# Reading a Cyclase Surface: Edits to a Helical Minibinder

The most distinctive residue of this site is a tryptophan, set in a loop beside a proline-rich stretch and offering a broad aromatic face. The target is a TcmI family type II polyketide cyclase from an unclassified Nocardia; cyclases of this family help fold polyketide chains into aromatic rings. The binder is an 82-residue minibinder. Nothing here was measured at the bench: structures and binding effects alike are computational predictions.

Target sequence: MDTDRSQLVGSLYPGKTDIGFHVPHQSSSRRRPMVFQPHRSLIVAHVRPDAISNVGEIFAESDSLTDLPAIAGVARRELWALDDLYVHLVETEEPGGAAIGRAARHPEFARVSARLREFVSPYLPNWQSPEDARARMFYSWTPESGPRLEIPNRSASGFTTRGKEEK

Starting binder: NEKEEKEIVLENAKTMLESLEKSKDLLQARWDAGFGDEGAEYLFADDPKVKELKERLRKAKTVEEMRRIAREMVEFYERLAQ

This is the structural model for those sequences.
């Protein structure tokens, strides 16, 4: 969903697979914002604190031995824990929903999910789908982009101000 | 190609059902259904029967109800893959 970043001219190297030549091309006046940069998702859950290495092994095996990350366009995966709080940062070439859709078409996705259920559980008590685990980014800032509010103008000021005047 | 995509969707639905057969409570069943449901949605998102089955699955209030719906989903995808 970050195609609105196209206001800045994106790189012509969409896959970053041609890194061997473009690395030395670092002109400051031609430095593009990371408009084509990976889309970042934070997935929040509970984890058994004594099972962090089990979870790490599951992802290490899947990421190393299958092509699921390539199919899903995963550029980076990080798993973080604070006690039983589990945060999974994933950066993908496409917006998170589209990346999940591509991943979900691969049988390995369901296999990983089934293996994880022993150690990872929903953060919200009324969790009904993977979307309920995805944190909402509502603000970002970089020197190049400036502040970005991801909430529509009415939604950013509070939900009650919208509910009366318009839909 | 289309044939391979249909087989993948069917396989994912079967995996979801296998997990649901082992689920011990509703929260675990929602976990098992939520990840399986994600994949199937993308391939047949516009099919009215798929939409109906997914909505029933999300609204189910018991594990056994979810299992029945998942079996219906597998049967439906089997027909689509044929």
């Amino acid at each position: 969903m970050d195609t609105d970043r196209s206001q800045l001219v994106g790189s012509l190297y969409p896959g970053k697979t041609d890194i061997g030549f473009h690395v030395p091309h670092q002109s400051s006046s031609r430095r593009r914002p990371m408009v084509f940069q990976p889309h970042r998702s934070l997935i929040v859950a509970h984890v058994r604190p004594d099972a962090i290495s089990n979870v790490g092994e599951i992802f290490a095996e899947s990421d190393s031995l299958t092509d699921l990350p390539a199919i899903a366009g995963v550029a980076r995966r990080e798993l973080w824990a604070l006690d039983d709080l589990y945060v999974h940062l994933v950066e993908t070439e496409e917006p998170g929903g589209a990346a999940i859709g591509r991943a979900a078409r691969h049988p390995e996705f369901a296999r990983v999910s089934a293996r994880l259920r022993e150690f990872v559980s929903p953060y919200l008590p009324n969790w009904q789908s993977p979307e309920d685990a995805r944190a909402r980014m509502f603000y970002s800032w970089t020197p190049e982009s400036g502040p970005r509010l991801e909430i529509p103008n009415r939604s950013a000021s509070g939900f009650t101000t919208r509910g009366k005047e318009e839909k | 190609n289309e044939k391979e995509e249909k087989e993948i969707v069917l396989e994912n639905a079967k995996t979801m059902l296998e997990s649901l057969e082992k689920s011990k409570d509703l929260l675990q069943a929602r976990w098992d259904a939520g990840f399986g449901d994600e994949g199937a949605e993308y391939l047949f998102a516009d099919d009215p029967k798929v939409k109906e089955l997914k909505e029933r699955l999300r609204k189910a209030k018991t594990v056994e109800e979810m299992r029945r719906i998942a079996r219906e989903m597998v049967e439906f995808y089997e027909r689509l893959a044929q």

## The site and the starting contacts

The tryptophan is the target's W127. In the starting model, the binder's second helix covered it with F35, W31 and R30. F35 also reached the target's F109, S113 and P130, while D32 formed a salt bridge with the target's R117. The first helix ran past two more target arginines and a small alanine: E5 paired with R105, I8 lay against R105, and T15 rested on A110. Between them, the side chain of the binder's N12 hydrogen-bonded to the backbone of the target's A104.

## The greasy edge around I100 and P107

The first mutant carried three edits: E to F at position 11, E to I at position 38, and Y to F at position 42. In the starting binder, E11 made only slight contact with the target's P107, E38 lay against P130, and Y42 hydrogen-bonded to the backbone of G97 while resting on G101. Here's what the three edits together did to this binder: they raised its predicted affinity, and the mutant became the current lead. F11 now covered P107, I38 met I100 and F109, and F42 touched I100 and G101. The likely reason is better nonpolar matching, though the pose also shifted and the gain cannot be divided among the edits.

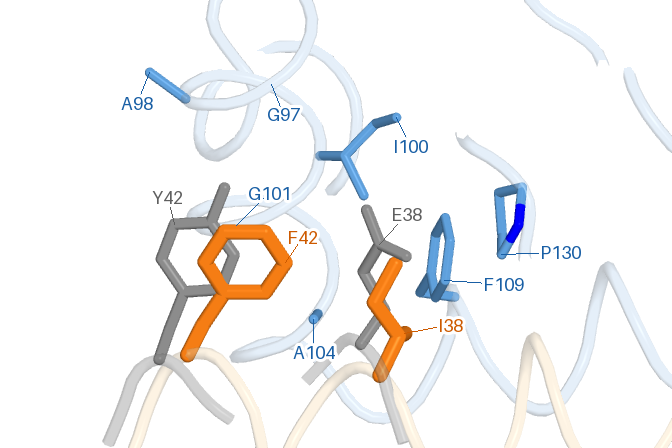
The old side chains (gray) and new ones (orange) for E to I at position 38 and Y to F at position 42, beside the target's I100, G101, F109 and P130 (blue). These views use one predicted model apiece and draw its polar contacts as dashes; the text goes by what most predictions agree on, which may be fewer bonds.

## The W127 and R117 face

The next mutant combined L to F at position 27, R to Q at position 30, and D to A at position 32. In the current lead, L27 sat against the target's P122, R30 lay on W127, and D32 held R117 through a salt bridge. Introducing these edits into the binder lowered its predicted affinity for the target by a large margin, so the lead stood. The model offered no reliable placement, and so no new contacts to read. Loss of the negative charge facing R117 is a plausible contributor, but the edits were not separated.

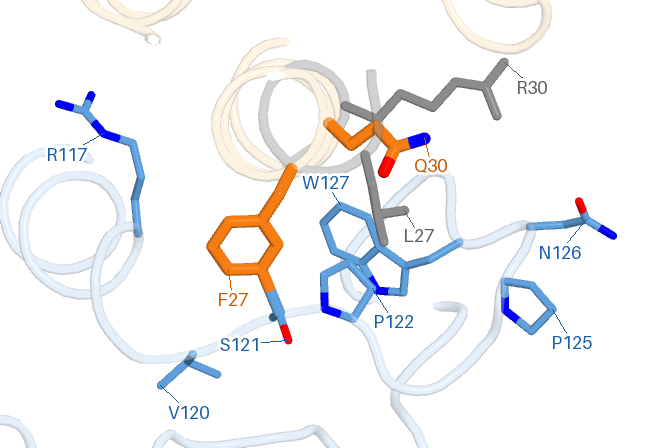
L to F at position 27 and R to Q at position 30, with the target's R117, P122 and W127 among the residues drawn.

Another mutant of the same lead joined T to I at position 15, L to A at position 27, and F to L at position 35. T15 rested on the target's A110, L27 on P122, and F35 on F109, S113, W127 and P130. What these edits produced, where the target is concerned, was much weaker predicted binding, and the lead was kept. Again the interface could not be modelled with confidence. Two of the edits trimmed nonpolar bulk, which may have cost packing, but this mutant alone could not show which edit mattered.

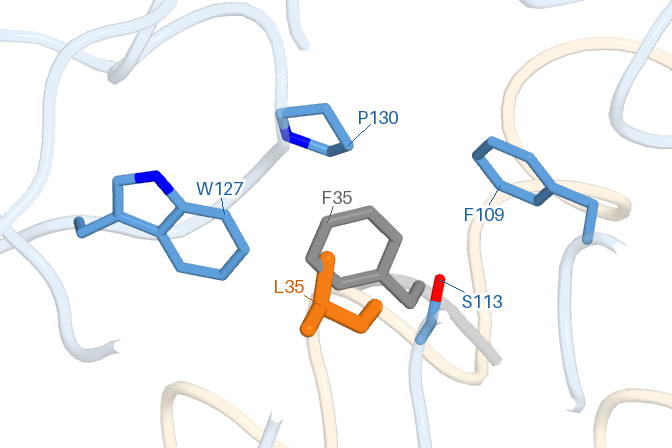
F to L at position 35, shown with the target's F109, S113, W127 and P130.

## From A110 to the I100 pocket

Next, T to I at position 15 was made alone. T15, in the middle of the first helix, touched the target's A110. Modeling suggested that, upon this edit, the binder gained a great deal of affinity for the target, and the mutant became the current lead. I15 kept the A110 contact, while F42 moved from I100 and G101 to A104 and R105. A likely reason is that isoleucine buries more nonpolar surface against alanine than threonine does. The result also suggests that the previous mutant's trouble lay in its other two edits or in the combination.

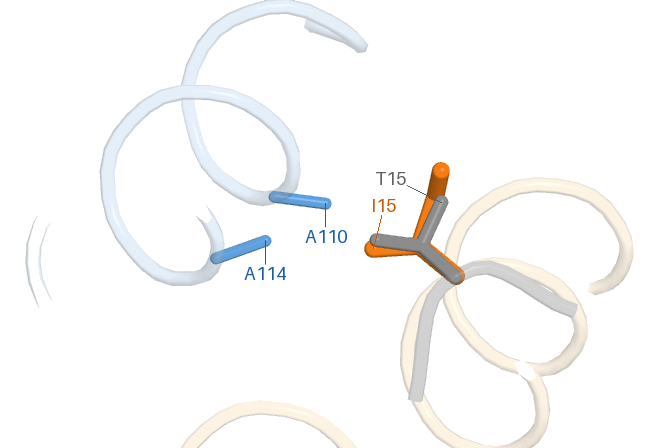
T to I at position 15, facing the target's A110 and A114.

The following mutant changed I to E at position 38, restoring the starting residue there. I38 lay on the target's I100 and P130. Here's what the edit did to this binder: it lowered predicted affinity sharply, and the lead was unchanged. E38 still touched I100 but no longer P130. The pose shifted, and the hydrogen bonds that S19 and S23 had made to R117 disappeared. A charged side chain is probably a poor match for this nonpolar patch.

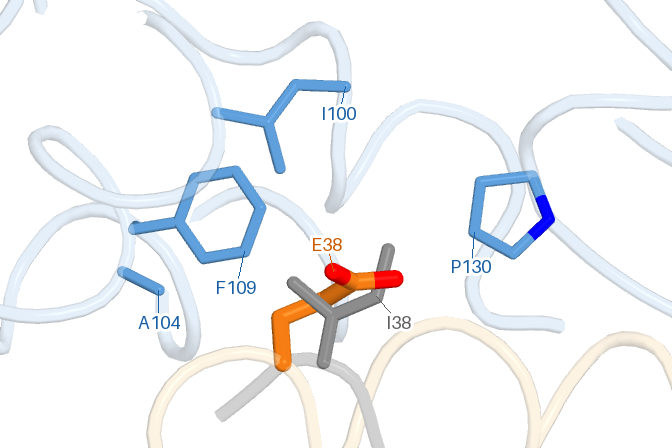
I to E at position 38, near the target's I100, A104, F109 and P130.

## Around R105 and A104

One mutant then brought together I to E at position 8, G to R at position 34, and G to N at position 39. I8 lay against the target's R105; G34 skimmed the W127 to P130 loop, and G39 came lightly up to A104. Introducing the three edits into the binder lowered its predicted affinity for the target greatly, and they were not carried forward. With no trustworthy pose, the contacts cannot explain the loss. Bulk replacing two glycines close to the target is one possible cause.

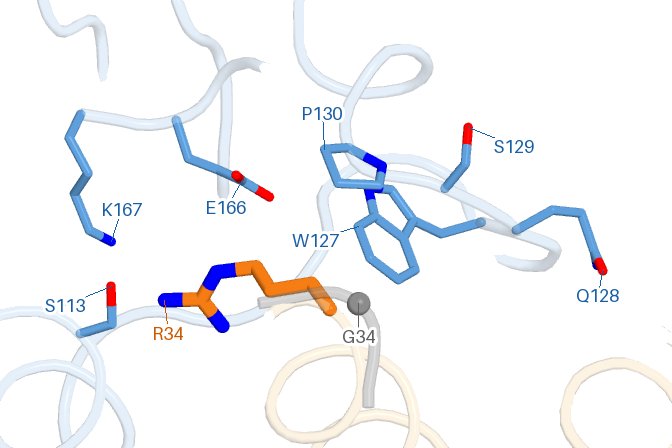
G to R at position 34, beside the target's W127, Q128, S129 and P130.

N to F at position 12 was tried by itself. The side chain of N12 hydrogen-bonded to the backbone of the target's A104. What the edit produced, where the target is concerned, was essentially unaltered predicted binding, so the lead stayed as it was. F12 gave up that hydrogen bond but packed on A104, H106, F109 and A110. The gain in aromatic contact may simply have offset the lost polar one.

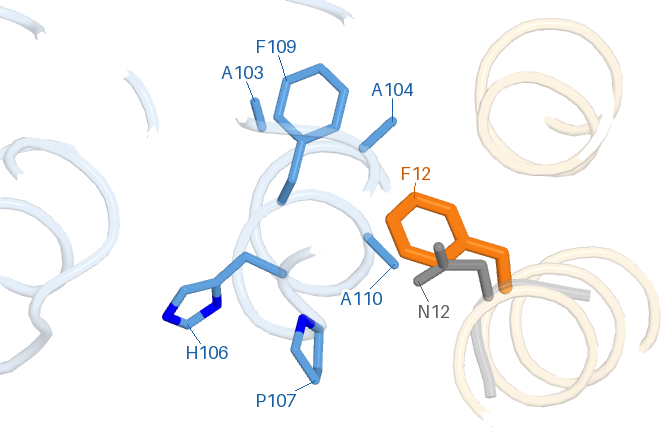
N to F at position 12, with the target's A104, H106, F109 and A110 among the residues drawn.

The next mutant held I to Y at position 8, K to A at position 22, and S to A at position 23. I8 lay on the target's R105, K22 grazed R117, and S23 hydrogen-bonded to R117. Modeling suggested that, upon these edits, the binder lost much of its affinity for the target, and the lead remained. No dependable interface was predicted. Alanine at position 23 cannot make the serine side chain's hydrogen bonds, which may have contributed, but the share of each edit is unknown.

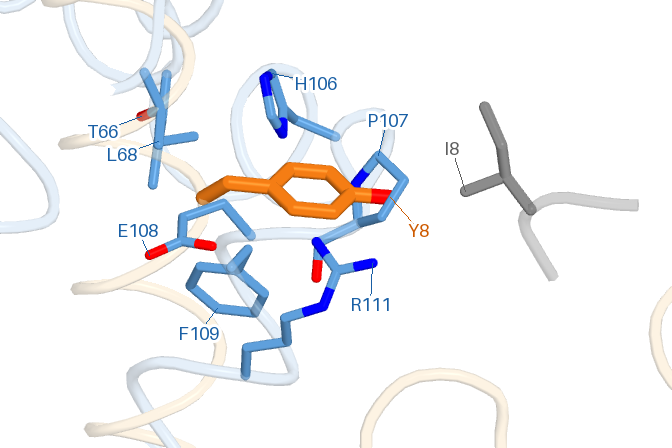
I to Y at position 8, laid onto the earlier design's pose, with the target's H106, P107, F109 and R111 among the residues drawn.

## Along the first helix and back to W127

I to D at position 15, S to T at position 19, and F to M at position 35 came next, together. I15 sat on the target's A110; S19 touched R117 and hydrogen-bonded to it through its own backbone; F35 spanned F109, S113, W127 and P130. Here's what the set did to this binder: it cut predicted affinity heavily, leaving the lead in place. The model settled on no clear pose. Putting a charge where isoleucine had met alanine is a likely burden, though not an isolated one.

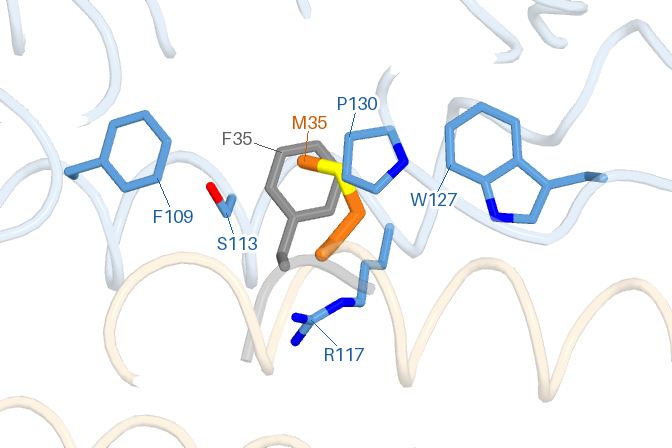
F to M at position 35, with the target's F109, S113, W127 and P130 among the residues drawn.

The next mutant reversed an earlier edit, F to E at position 11. F11 packed on the target's P107 and R111. Introducing the edit into the binder lowered its predicted affinity for the target, plainly but not drastically, and the lead kept F11. E11 formed a salt bridge with R111 but lost P107, while N12 lost its hydrogen bond to the A104 backbone. The new charge pairing apparently did not repay those losses.

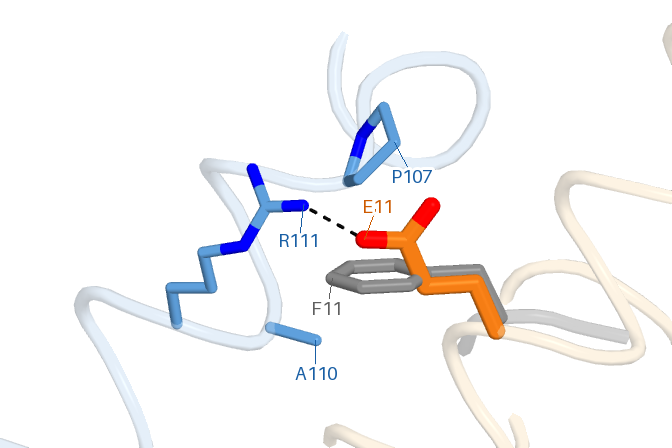
F to E at position 11, beside the target's P107, A110 and R111.

R to V at position 30 was also made alone. R30 only skimmed the target's W127 and Q128. What the edit produced, where the target is concerned, was nearly unaltered predicted binding, and the lead was retained. V30 packed on W127. A small nonpolar side chain probably served about as well as arginine because the original contact was so light.

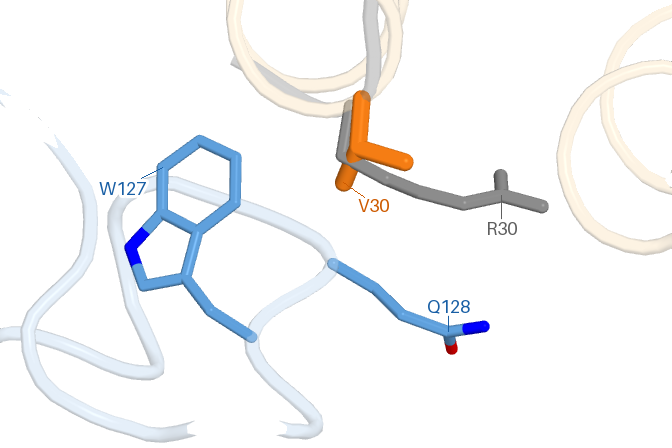
R to V at position 30, by the target's W127 and Q128.

Attention then fell on the loop, with F to K at position 42. F42 packed on the target's A104 and R105. Modeling suggested that, upon this edit, the binder lost a large part of its affinity for the target, so F42 stayed. K42 touched G101 instead, and I38 picked up A104. Lysine is a poor replacement here, perhaps because it brings positive charge towards an arginine.

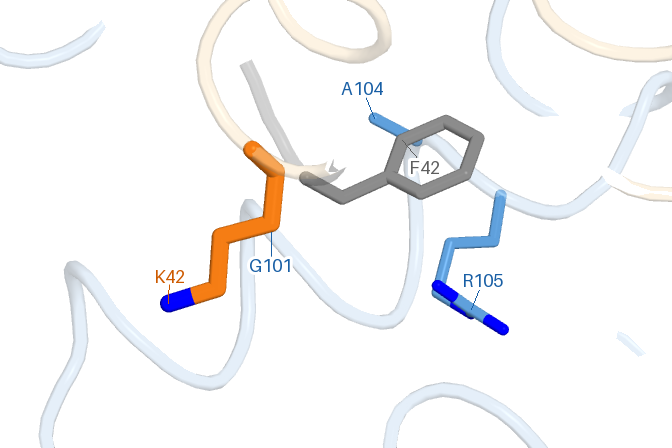
F to K at position 42, near the target's G101, A104 and R105.

## Both helices at once

A further mutant combined F to E at position 11, R to Q at position 30, and F to I at position 35. F11 covered the target's P107 and R111, R30 brushed W127 and Q128, and F35 packed on F109, S113, W127 and P130. Here's what the trio did to this binder: it reduced predicted affinity severely, and the lead held. No pose was modelled with confidence. The drop was larger than E11 alone had given, so the other edits or their combination probably added to it.

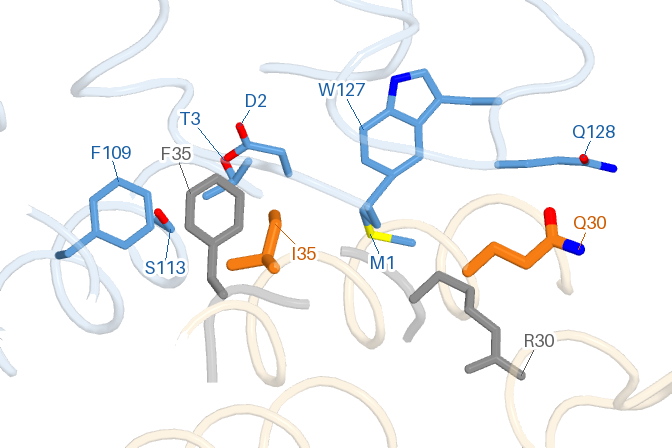
F to I at position 35 and R to Q at position 30, with the target's F109, S113, W127 and Q128 among the residues drawn.

Next came E to L at position 5, S to K at position 19, and G to Q at position 34. E5 made a salt bridge with the target's R105, S19 met R117 through packing and a backbone hydrogen bond, and G34 ran close to the W127 to P130 loop. Introducing these edits into the binder lowered its predicted affinity for the target by a wide margin, and the lead was unchanged. The interface could not be placed reliably. Removing a negative charge near one arginine and adding a positive one near another likely hurt.

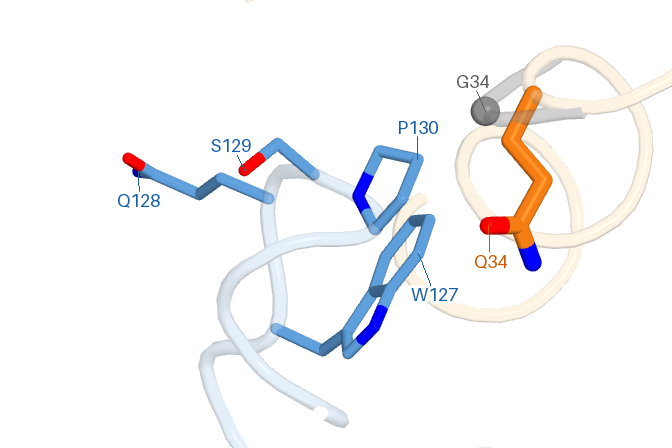
G to Q at position 34, alongside the target's W127, Q128, S129 and P130.

The next set was F to E at position 11, Q to R at position 28, and F to I at position 35. F11 met the target's P107 and R111; Q28 packed on R117 and hydrogen-bonded to its side chain and backbone; F35 covered F109, S113, W127 and P130. What these edits produced, where the target is concerned, was far weaker predicted binding, so none was kept. This time a pose could be read, and it had shifted. E11 paired with R111, but R28 placed like charge near R117, and I35 retained only S113. Lost aromatic packing probably mattered, without being the sole suspect.

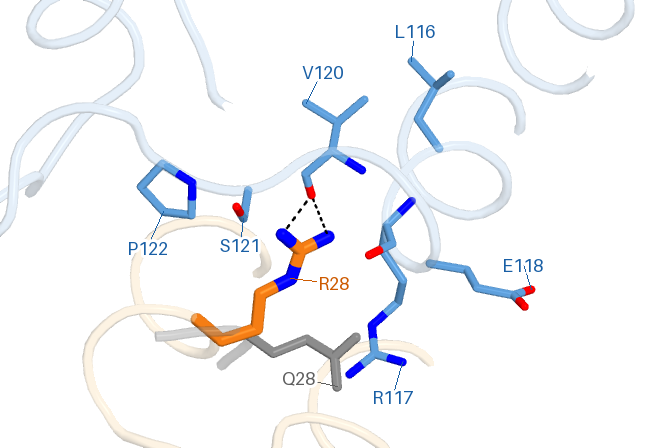
Q to R at position 28, with the target's R117, V120, S121 and P122 among the residues drawn.

Another mutant paired I to E at position 8 and I to V at position 15 with F to I at position 35. I8 lay on the target's R105, I15 on A110, and F35 on its usual F109, S113, W127 and P130. Modeling suggested that, upon these edits, the binder lost affinity for the target on a large scale, and the lead survived. There was no reliable new interface to inspect. All three edits altered nonpolar contacts, but their separate costs remain unknown.

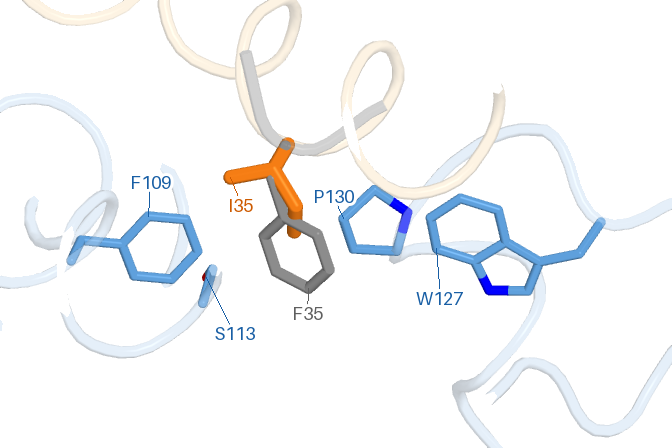
F to I at position 35, set against the target's F109, S113, W127 and P130.

## The A104, P107 and R111 strip

The next mutant united F to E at position 11, N to F at position 12, and G to M at position 36. F11 packed on the target's P107 and R111, the N12 side chain hydrogen-bonded to the A104 backbone, and G36 had no steady target contact. Here's what the combination did to this binder: it raised predicted affinity, and the mutant became the current lead. E11 kept P107 and gained a salt bridge with R111; F12 packed on A104, F109 and A110. I15 reached P107 and R111, and M16 reached A110, although several contacts to R117 were lost. F12 may have supplied nonpolar contact that E11 alone lacked. M36 still had no steady contact, so its share is unexplained.

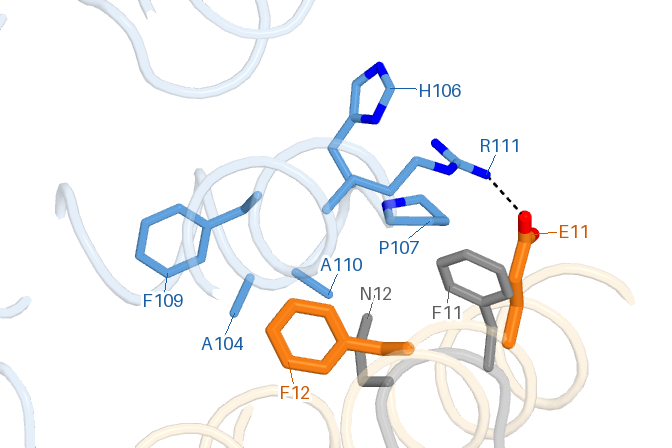
N to F at position 12 and F to E at position 11, around the target's A104, P107, F109, A110 and R111.

## The completed interface

That mutant was the best design overall, predicted to bind far better than the starting binder. Relative to the start it carried F12, I15, M36, I38 and F42; position 11 was glutamate once more.

Best design: NEKEEKEIVLEFAKIMLESLEKSKDLLQARWDAGFMDIGAEFLFADDPKVKELKERLRKAKTVEEMRRIAREMVEFYERLAQ

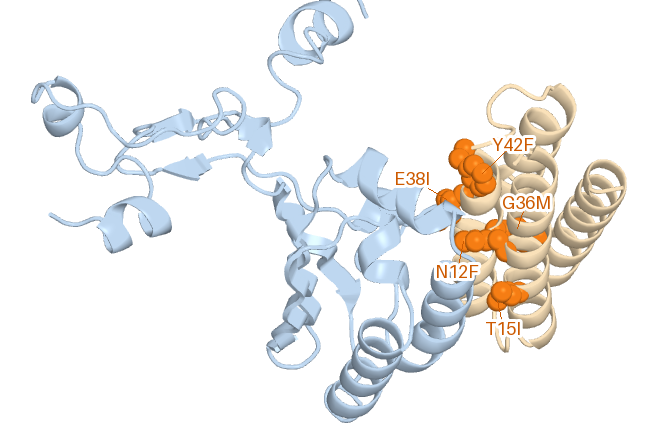
The whole final complex, with the target in pale blue, the binder in pale orange, and the side chains that differ from the start as orange spheres.

## What this target wants from a binder

The predictions favor nonpolar side chains along the strip formed by the target's A104, F109, A110 and P130. The clearest evidence is at binder positions 15 and 38: isoleucine replacing threonine at 15 brought a large gain on its own, and glutamate replacing isoleucine at 38 brought a large loss. At position 42, phenylalanine is favored over lysine.

Positions 11 and 12 are best chosen together. With N12 in place, F11 was predicted to be better than E11; with F12 and M36 present, E11 belonged to the best design. A salt bridge to the target's R111 seems useful when nonpolar contact is secured beside it.

Facing W127, F35 is the safer choice. Leucine, methionine and isoleucine all appeared there only in mutants that fared far worse, though always with other edits. Position 30 tolerated valine and looks less demanding.

The target's arginines favor acidic partners, as with E5 at R105 and D32 at R117. Added positive charge near them is best avoided, as are larger residues at G34, although apart from K42 those warnings come from combined edits.